Let's begin with a phenylalanine. It sat just after two prolines, on a loop of our target, a fungal lipase-type domain-containing protein from Aspergillaceae.

Here is the target: MQNKLLYLSWLPPFTRSEVISDYKSECKPVQWEEKQIRSLDGTKLAICEGHIPVPYRDHKAVSNPDALQNKDQGKRNPKRKKSVVICYFQGNGGSTPMRLPILSQVLRAIAETSRSTSSSTSSPEVSQYTIAALSYRGYWTSSGRATQSGIEMDAQAFLNWVSETYASPETDLEIIIWGHSLGAAVASSAVSTYIARKHERRNSSNTSNNKPLAPISRLILEAPTSSIKDMLISLYPQKWLPYRYLWPFSWNTWDIKAKMKQMATWRDQSLSQTPNPEATASIPRSLPPIFLLSAEKDEVIPSYVPAQLEQHAKSLGLEIKRKDVLGAMHIEAPLKLDGRKALVQFILNGTSVPRT

And here is the starting design, a helical minibinder of 80 residues: DKDIKLLYKRMVKRFKRRIKKWYDKEIEKLKKKGGSKKDKEMIKIYKKRKKNVMEVFSYILENDKVYEDEVRKFFNSFLI

The two are predicted to dock like this:
Amino acid sequence: MQNKLLYLSWLPPFTRSEVISDYKSECKPVQWEEKQIRSLDGTKLAICEGHIPVPYRDHKAVSNPDALQNKDQGKRNPKRKKSVVICYFQGNGGSTPMRLPILSQVLRAIAETSRSTSSSTSSPEVSQYTIAALSYRGYWTSSGRATQSGIEMDAQAFLNWVSETYASPETDLEIIIWGHSLGAAVASSAVSTYIARKHERRNSSNTSNNKPLAPISRLILEAPTSSIKDMLISLYPQKWLPYRYLWPFSWNTWDIKAKMKQMATWRDQSLSQTPNPEATASIPRSLPPIFLLSAEKDEVIPSYVPAQLEQHAKSLGLEIKRKDVLGAMHIEAPLKLDGRKALVQFILNGTSVPRT
Amino acid sequence: DKDIKLLYKRMVKRFKRRIKKWYDKEIEKLKKKGGSKKDKEMIKIYKKRKKNVMEVFSYILENDKVYEDEVRKFFNSFLI
């Protein structure tokens, strides 16, 4: 009963019969494809995967035989391609296809902005941007029933699938994590667990069958909840309902502050195990910078929540930037031009984007 | 704002079509179960609910101000 009140995977009543093709006109030119994976416990999960078709790179290369002949010349040090996969963790309710129009807008904006900036830089060029959106167990066409422990397993299996699918000898994979509302809590748990797994693999002597885990370069928290208590109060505000008595007995915590603390603890443990400060300065960043995209007119999340999360992250020494999108309601931050621009800037440029 | 309003209009039209199809299917299931008094009473309830829901969505699609005040809140509560 508690999980049915928390996870609105059963609304609307047609949610499980949705198909990607019903949203196709709103997603153009992004082509979305359903993929199926198994969670860590064998539960069948659905993924929506989409990217903008790569523009024809060089029309001249097809019409220029010399360019084609240069392809046969052996390369001693070929330029590696970079692939960016944005792993999207949805909020409560509805189906993954319902989110595809919003995700398509963001992916189009990434492609447009990336094209204009990459033509003027000598930096390594990203060859592909992908958004992969996970349907948790019990949602849409995914099997099973929604629980916190189950969804946490789903998130890890999803990240494993991304690493296995997009990493290759010719391609460097970069993972960006983006969670909306409940999905921000899922994303925070996923990053915390993934970092611990990556640390364990680095310390393990058995590396013959283990592929290195791709780096998570950025964490995006859109309209995040802070805890299950706050989420229950927002969803069921009626004082005579017993929901305020249920949170102490909840099997579901979804505590982003606790996950931020876990990330900071692993960072601090890694630093204390490196006695040479100069060596720690040369180690790649172990924690992703955080972008907090909040909605000013959010009718679901109390207005103090984003401020508390930002303050908590700063007190832990985590890199965090916040954009509060004026006039936006709970789902609307990336739909507003200002919100979408800030989100795309963070995706393309990372932690060096100034806050105001 | 125009882009968000257009998105919500498309979502309302899609939702109206889907909920109509869902009611029609559920009513047809009850007709196939036979003719118990309980089944006939439930068909009458579903037909009334379908009519009311379809009238609400038609009203929303015709009235932009009610549309933004109520439709925005409704869909924002689904995708939380």

Structures and binding effects alike were computed predictions, not measurements. The starting design, our first running best, could not be placed reliably on the target.

## R14K

The first mutant carried R14K, in the binder's first helix, and it was level with the start by the score. Lysine kept the positive charge, but neither design had a dependable pose, so there were no contacts to compare. Arginine stayed.

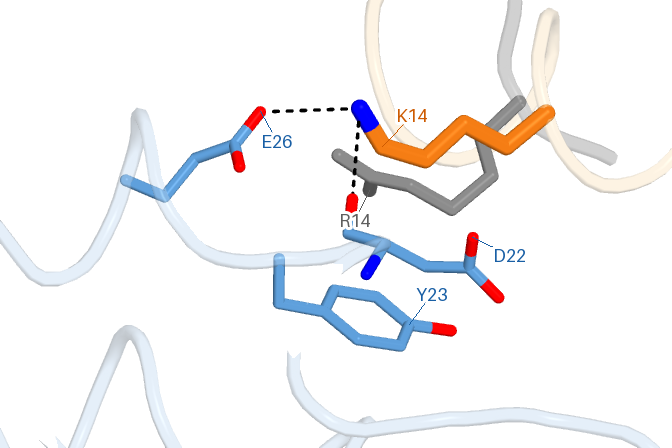
R14K is shown with the old side chain in gray, the new one in orange, and target residues D22, Y23 and E26 in blue. Throughout, dashed lines are the polar contacts of just the one model drawn; only those that persist from model to model count as bonds in the text.

## I19E

Further along that helix, I19E was predicted to destabilize the complex. A hydrophobic side chain had become an acid, but with the pose still uncertain, no contact could explain the loss. The start remained the running best.

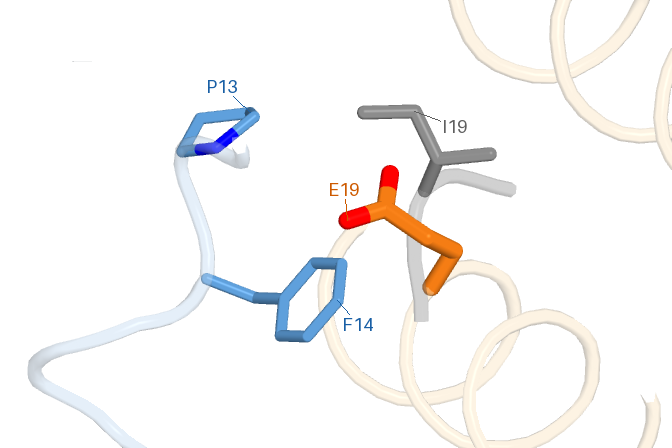
I19E is shown beside target residues P13 and F14.

## L7F and F78H

Next came L7F in the first helix with F78H in the third, and this mutant was superior by the score. Now we had a credible pose. The binder's F7 lay against the target's I102 and L335, hydrophobic partners well suited to an aromatic ring, while H78 rested on the target's V300. Neither mutation could be credited alone, and both were carried forward.

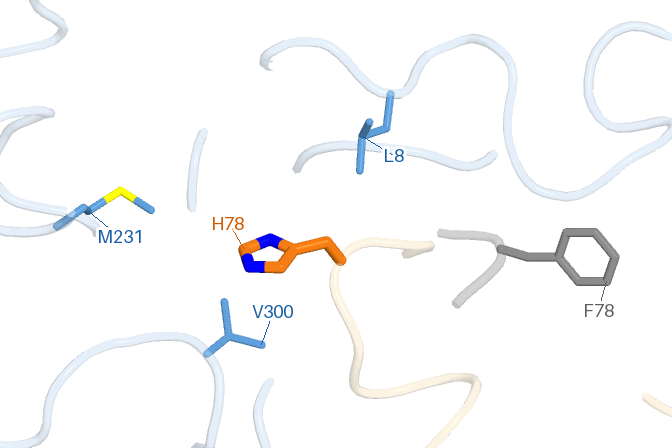
F78H is shown with target residues L8, M231 and V300, the old binder overlaid on the new pose.

## R14E

Reversing a charge with R14E was expected to reduce affinity sharply. In the running best, R14 leaned on the target's Y23, hydrogen-bonded to the backbone of its D22, and formed a salt bridge with its E26. With glutamate, the pose became unreliable, probably because an acid now faced two other acids.

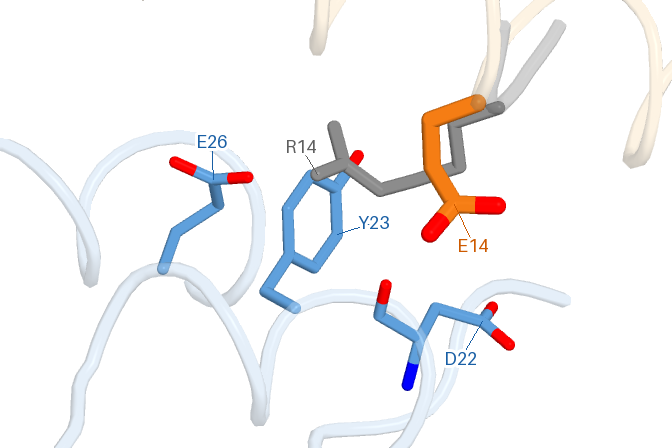
R14E appears with target residues D22, Y23 and E26.

## R14F

An aromatic ring at the same position, R14F, was inferior by the score, and again the binder had no settled placement. Phenylalanine could supply neither the salt bridge nor the hydrogen bond, though its lack of charge may explain why it cost less than glutamate. R14 was retained.

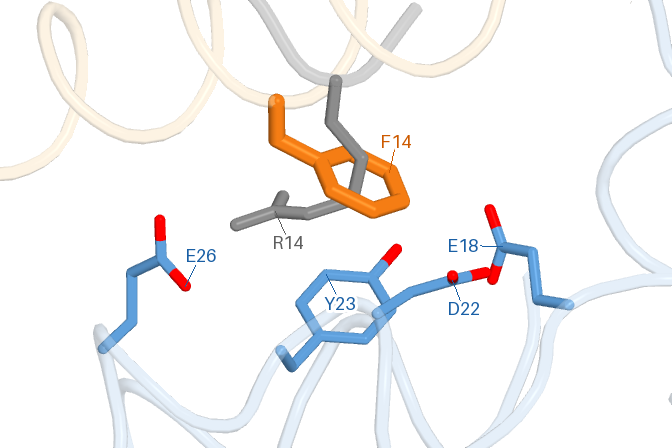
R14F appears with target residues E18, D22, Y23 and E26.

## K73L

Over on the third helix, the K73L mutant was predicted to bind more weakly. Lysine had only grazed the target's M329, whereas leucine packed against its E299. Meanwhile, the binder's L79 lost its contact with the target's L11 and a backbone hydrogen bond to G94. Those losses may have outweighed the new packing, and the mutation was dropped.

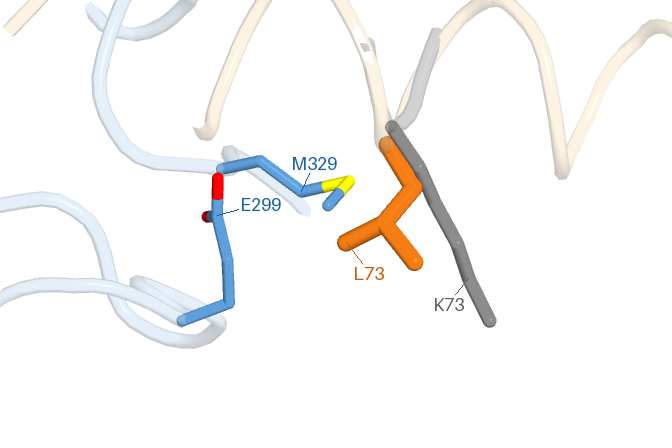
K73L is drawn with target residues E299 and M329.

## R72Y

Next door, R72Y was predicted to destabilize the complex severely. Look at what arginine had been doing on the target: hydrogen-bonding to the backbone of G327, lying against M329 and E332, and pairing with the charge of E332. Tyrosine, neutral and stiffer, presumably could not replace all that, and no reliable pose remained. The running best was unchanged.

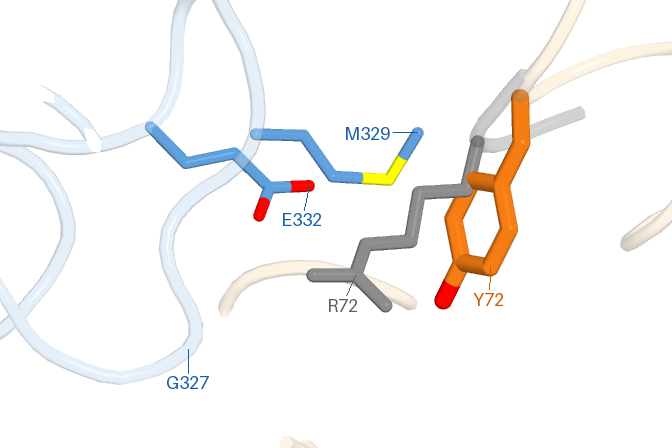
R72Y is drawn with target residues G327, M329 and E332.

## I19W

Back on the first helix, I19W was expected to enhance affinity. Isoleucine had touched only the target's F14, the phenylalanine we began with. Tryptophan reached P13 as well, and its broad face likely made a better cover for these two nonpolar rings. This became the running best.

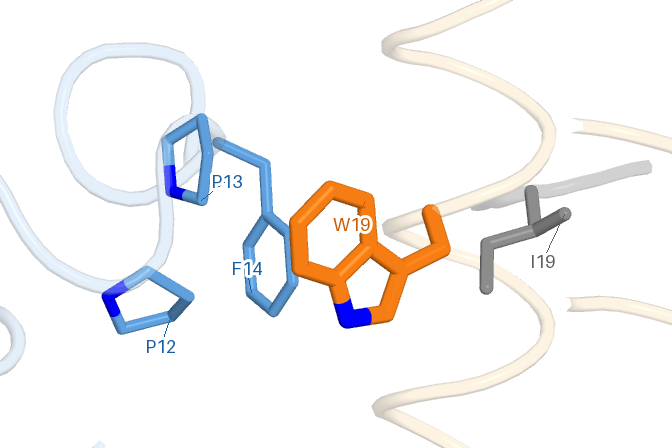
I19W is shown against target residues P12, P13 and F14.

## I4V and R14I

Together, I4V and R14I left predicted affinity about the same and were not kept. In the first helix, the smaller V4 held on to the target's L335 but lost K336. I14 still met the target's Y23, without the salt bridge to E26. Why was that tolerated? The binder's R10 took over the bridge and its M11 gained contact with Y23, so the neighbors may have compensated.

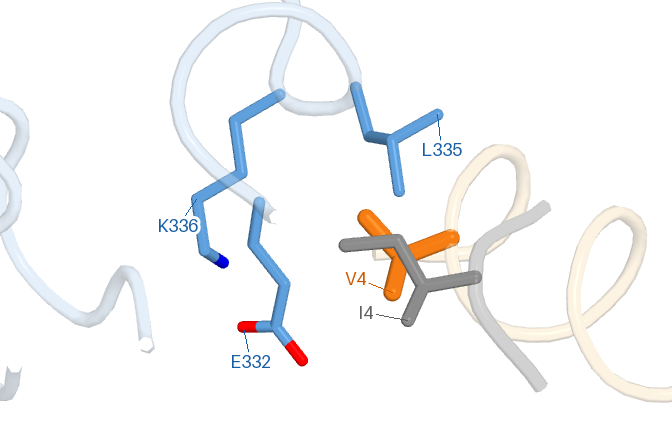
I4V is shown with target residues E332, L335 and K336.

## R18K

The R18K mutant was predicted to bind more tightly and became the running best. From the first helix, both side chains packed against the target's F14 and D22 and formed salt bridges with E18 and D22, so local contacts did not explain the gain. The differences lay in the binder's third helix, where D69 and K73 gained packing while N76 lost packing and hydrogen bonds.

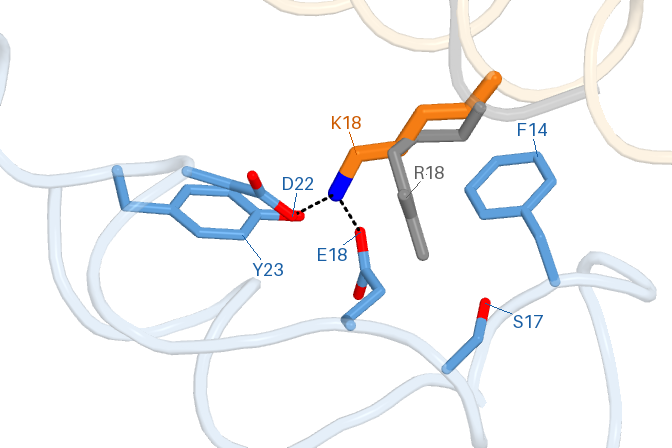
R18K appears among target residues F14, S17, E18, D22 and Y23.

## R10N, N52Q and H78F

Combining R10N, N52Q and H78F made no real difference by the score. N10 touched the target's E26 as arginine had, and position 52, on the second helix, had no lasting target contact either way. The restored F78 sat more firmly than histidine on the target's L11 and P12 and made a backbone hydrogen bond with G94. Lost packing by the binder's W22 and N76 perhaps offset that, and the mutant was set aside.

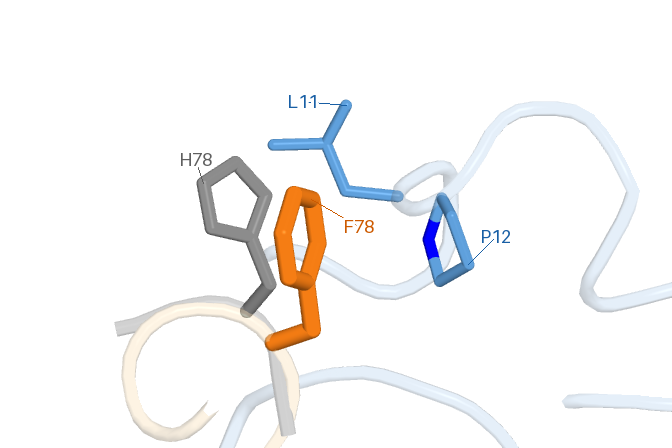
H78F is drawn beside target residues L11 and P12.

## F7I

With F7I, the design was far inferior by the score. Phenylalanine had spanned the target's I102, I331 and L335, while isoleucine just brushed L335. Being hydrophobic was evidently not enough, and this patch seemed to need the reach of the ring. F7 stayed.

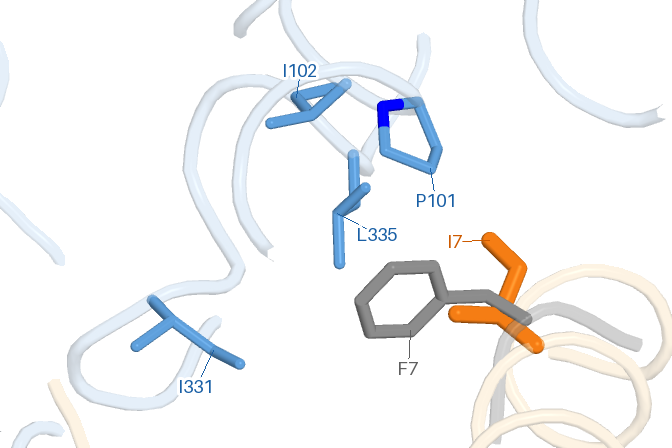
F7I is shown with target residues P101, I102, I331 and L335.

## I4A, R10N and H78F

R10N and H78F returned, this time with I4A, and the trio was predicted to stabilize the complex. A4 kept the target's L335 but lost K336, N10 still met E26, and F78 again engaged L11, P12 and G94. Elsewhere, the binder's Y8 gained packing on the target's I331, and R14 a hydrogen bond to Y23. Comparison with the earlier trio suggested that alanine helped, but N52Q was also absent, so its effect was not isolated. All three mutations entered the running best.

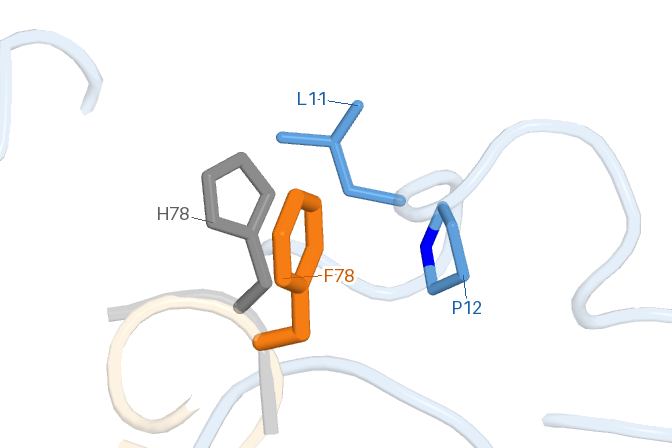
H78F in this mutant is drawn with target residues L11 and P12.

## K9G and W19T

Pairing K9G with W19T was expected to reduce affinity. Tryptophan had covered the target's P12, P13 and F14, whereas threonine scarcely reached F14. Position 9 made no steady contact before or after, but glycine can weaken a helix. Either mutation could have contributed, and neither was kept.

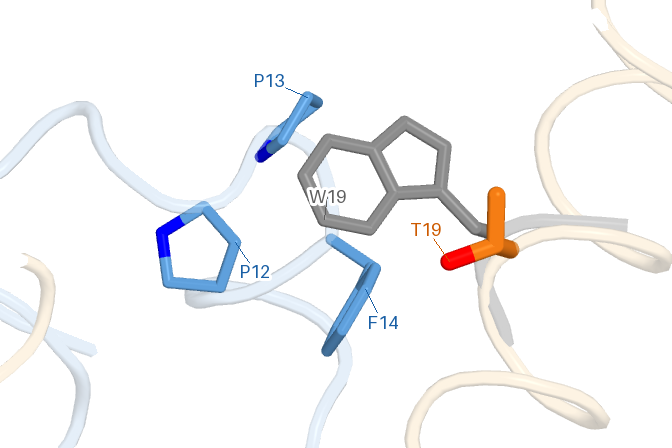
W19T appears with target residues P12, P13 and F14.

## K18I

The K18I mutant was predicted to bind far more weakly. Isoleucine found nonpolar company in the target's P13 and F14, but gave up the salt bridges to E18 and D22. Since arginine and lysine had both made those bridges, positive charge was probably what this position needed. Lysine remained.

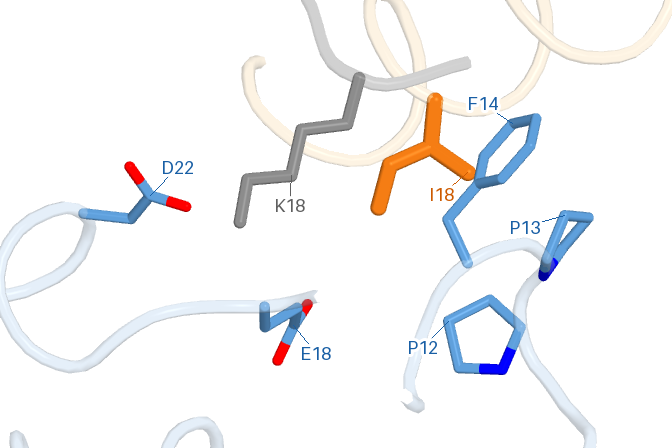
K18I is shown among target residues P12, P13, F14, E18 and D22.

## D69P

In the third helix, D69P roughly tied with the running best by the score and was not adopted. Contact with the target's M329 loosened, while the binder's R72 gained packing on E332. Proline often disrupts helices, but may have been tolerated so near the start of this one.

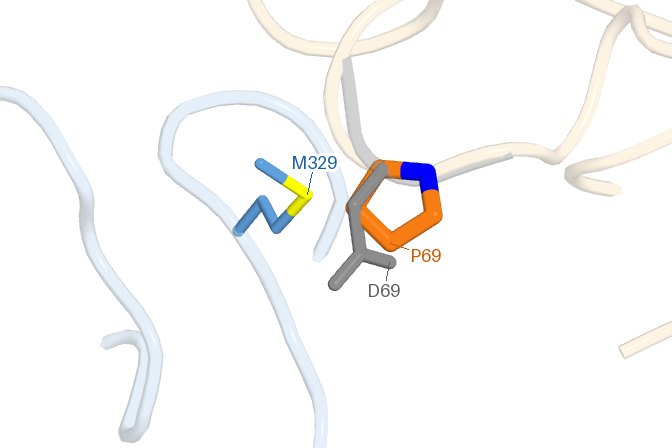
D69P is shown next to target residue M329.

## The overall best

The best design was therefore the mutant that added I4A, R10N and H78F. It was far superior to the start by the score, with a confidently predicted interface. Position 78 had returned to phenylalanine, leaving I4A, L7F, R10N, R18K and I19W as the net mutations.

Here is its sequence: DKDAKLFYKNMVKRFKRKWKKWYDKEIEKLKKKGGSKKDKEMIKIYKKRKKNVMEVFSYILENDKVYEDEVRKFFNSFLI

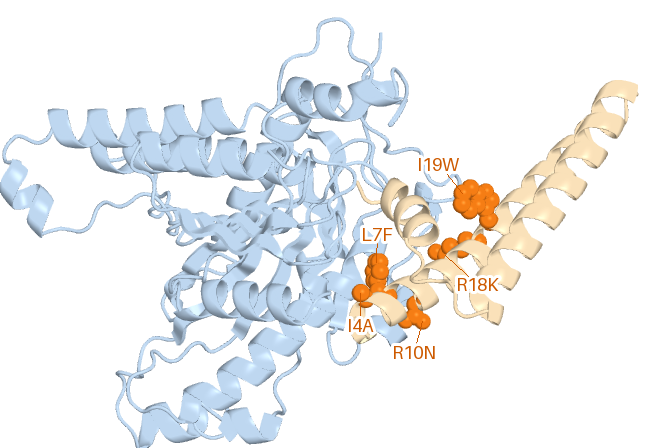
The whole final complex is shown with the target in pale blue, the binder in pale orange, and side chains that differ from the start as orange spheres.

So what did this target want? The predictions favored aromatic rings on its nonpolar patches: the binder's F7 against the target's P101, I102, I331 and L335, and W19 across P12, P13 and F14. They also favored positive charges facing the target's acids, with K18 at E18 and D22, R72 at E332, and R14 at E26, although a neighbor apparently could take over that last bridge. Alanine sufficed at binder position 4, and F78 lay against the target's L11 and P12, though its benefit was never isolated.

What the predictions disfavored was an acid at binder position 14 or 19, phenylalanine at 14, leucine at 73, trading the ring at 7 for a shorter side chain, and giving up the positive charge at 18 or 72.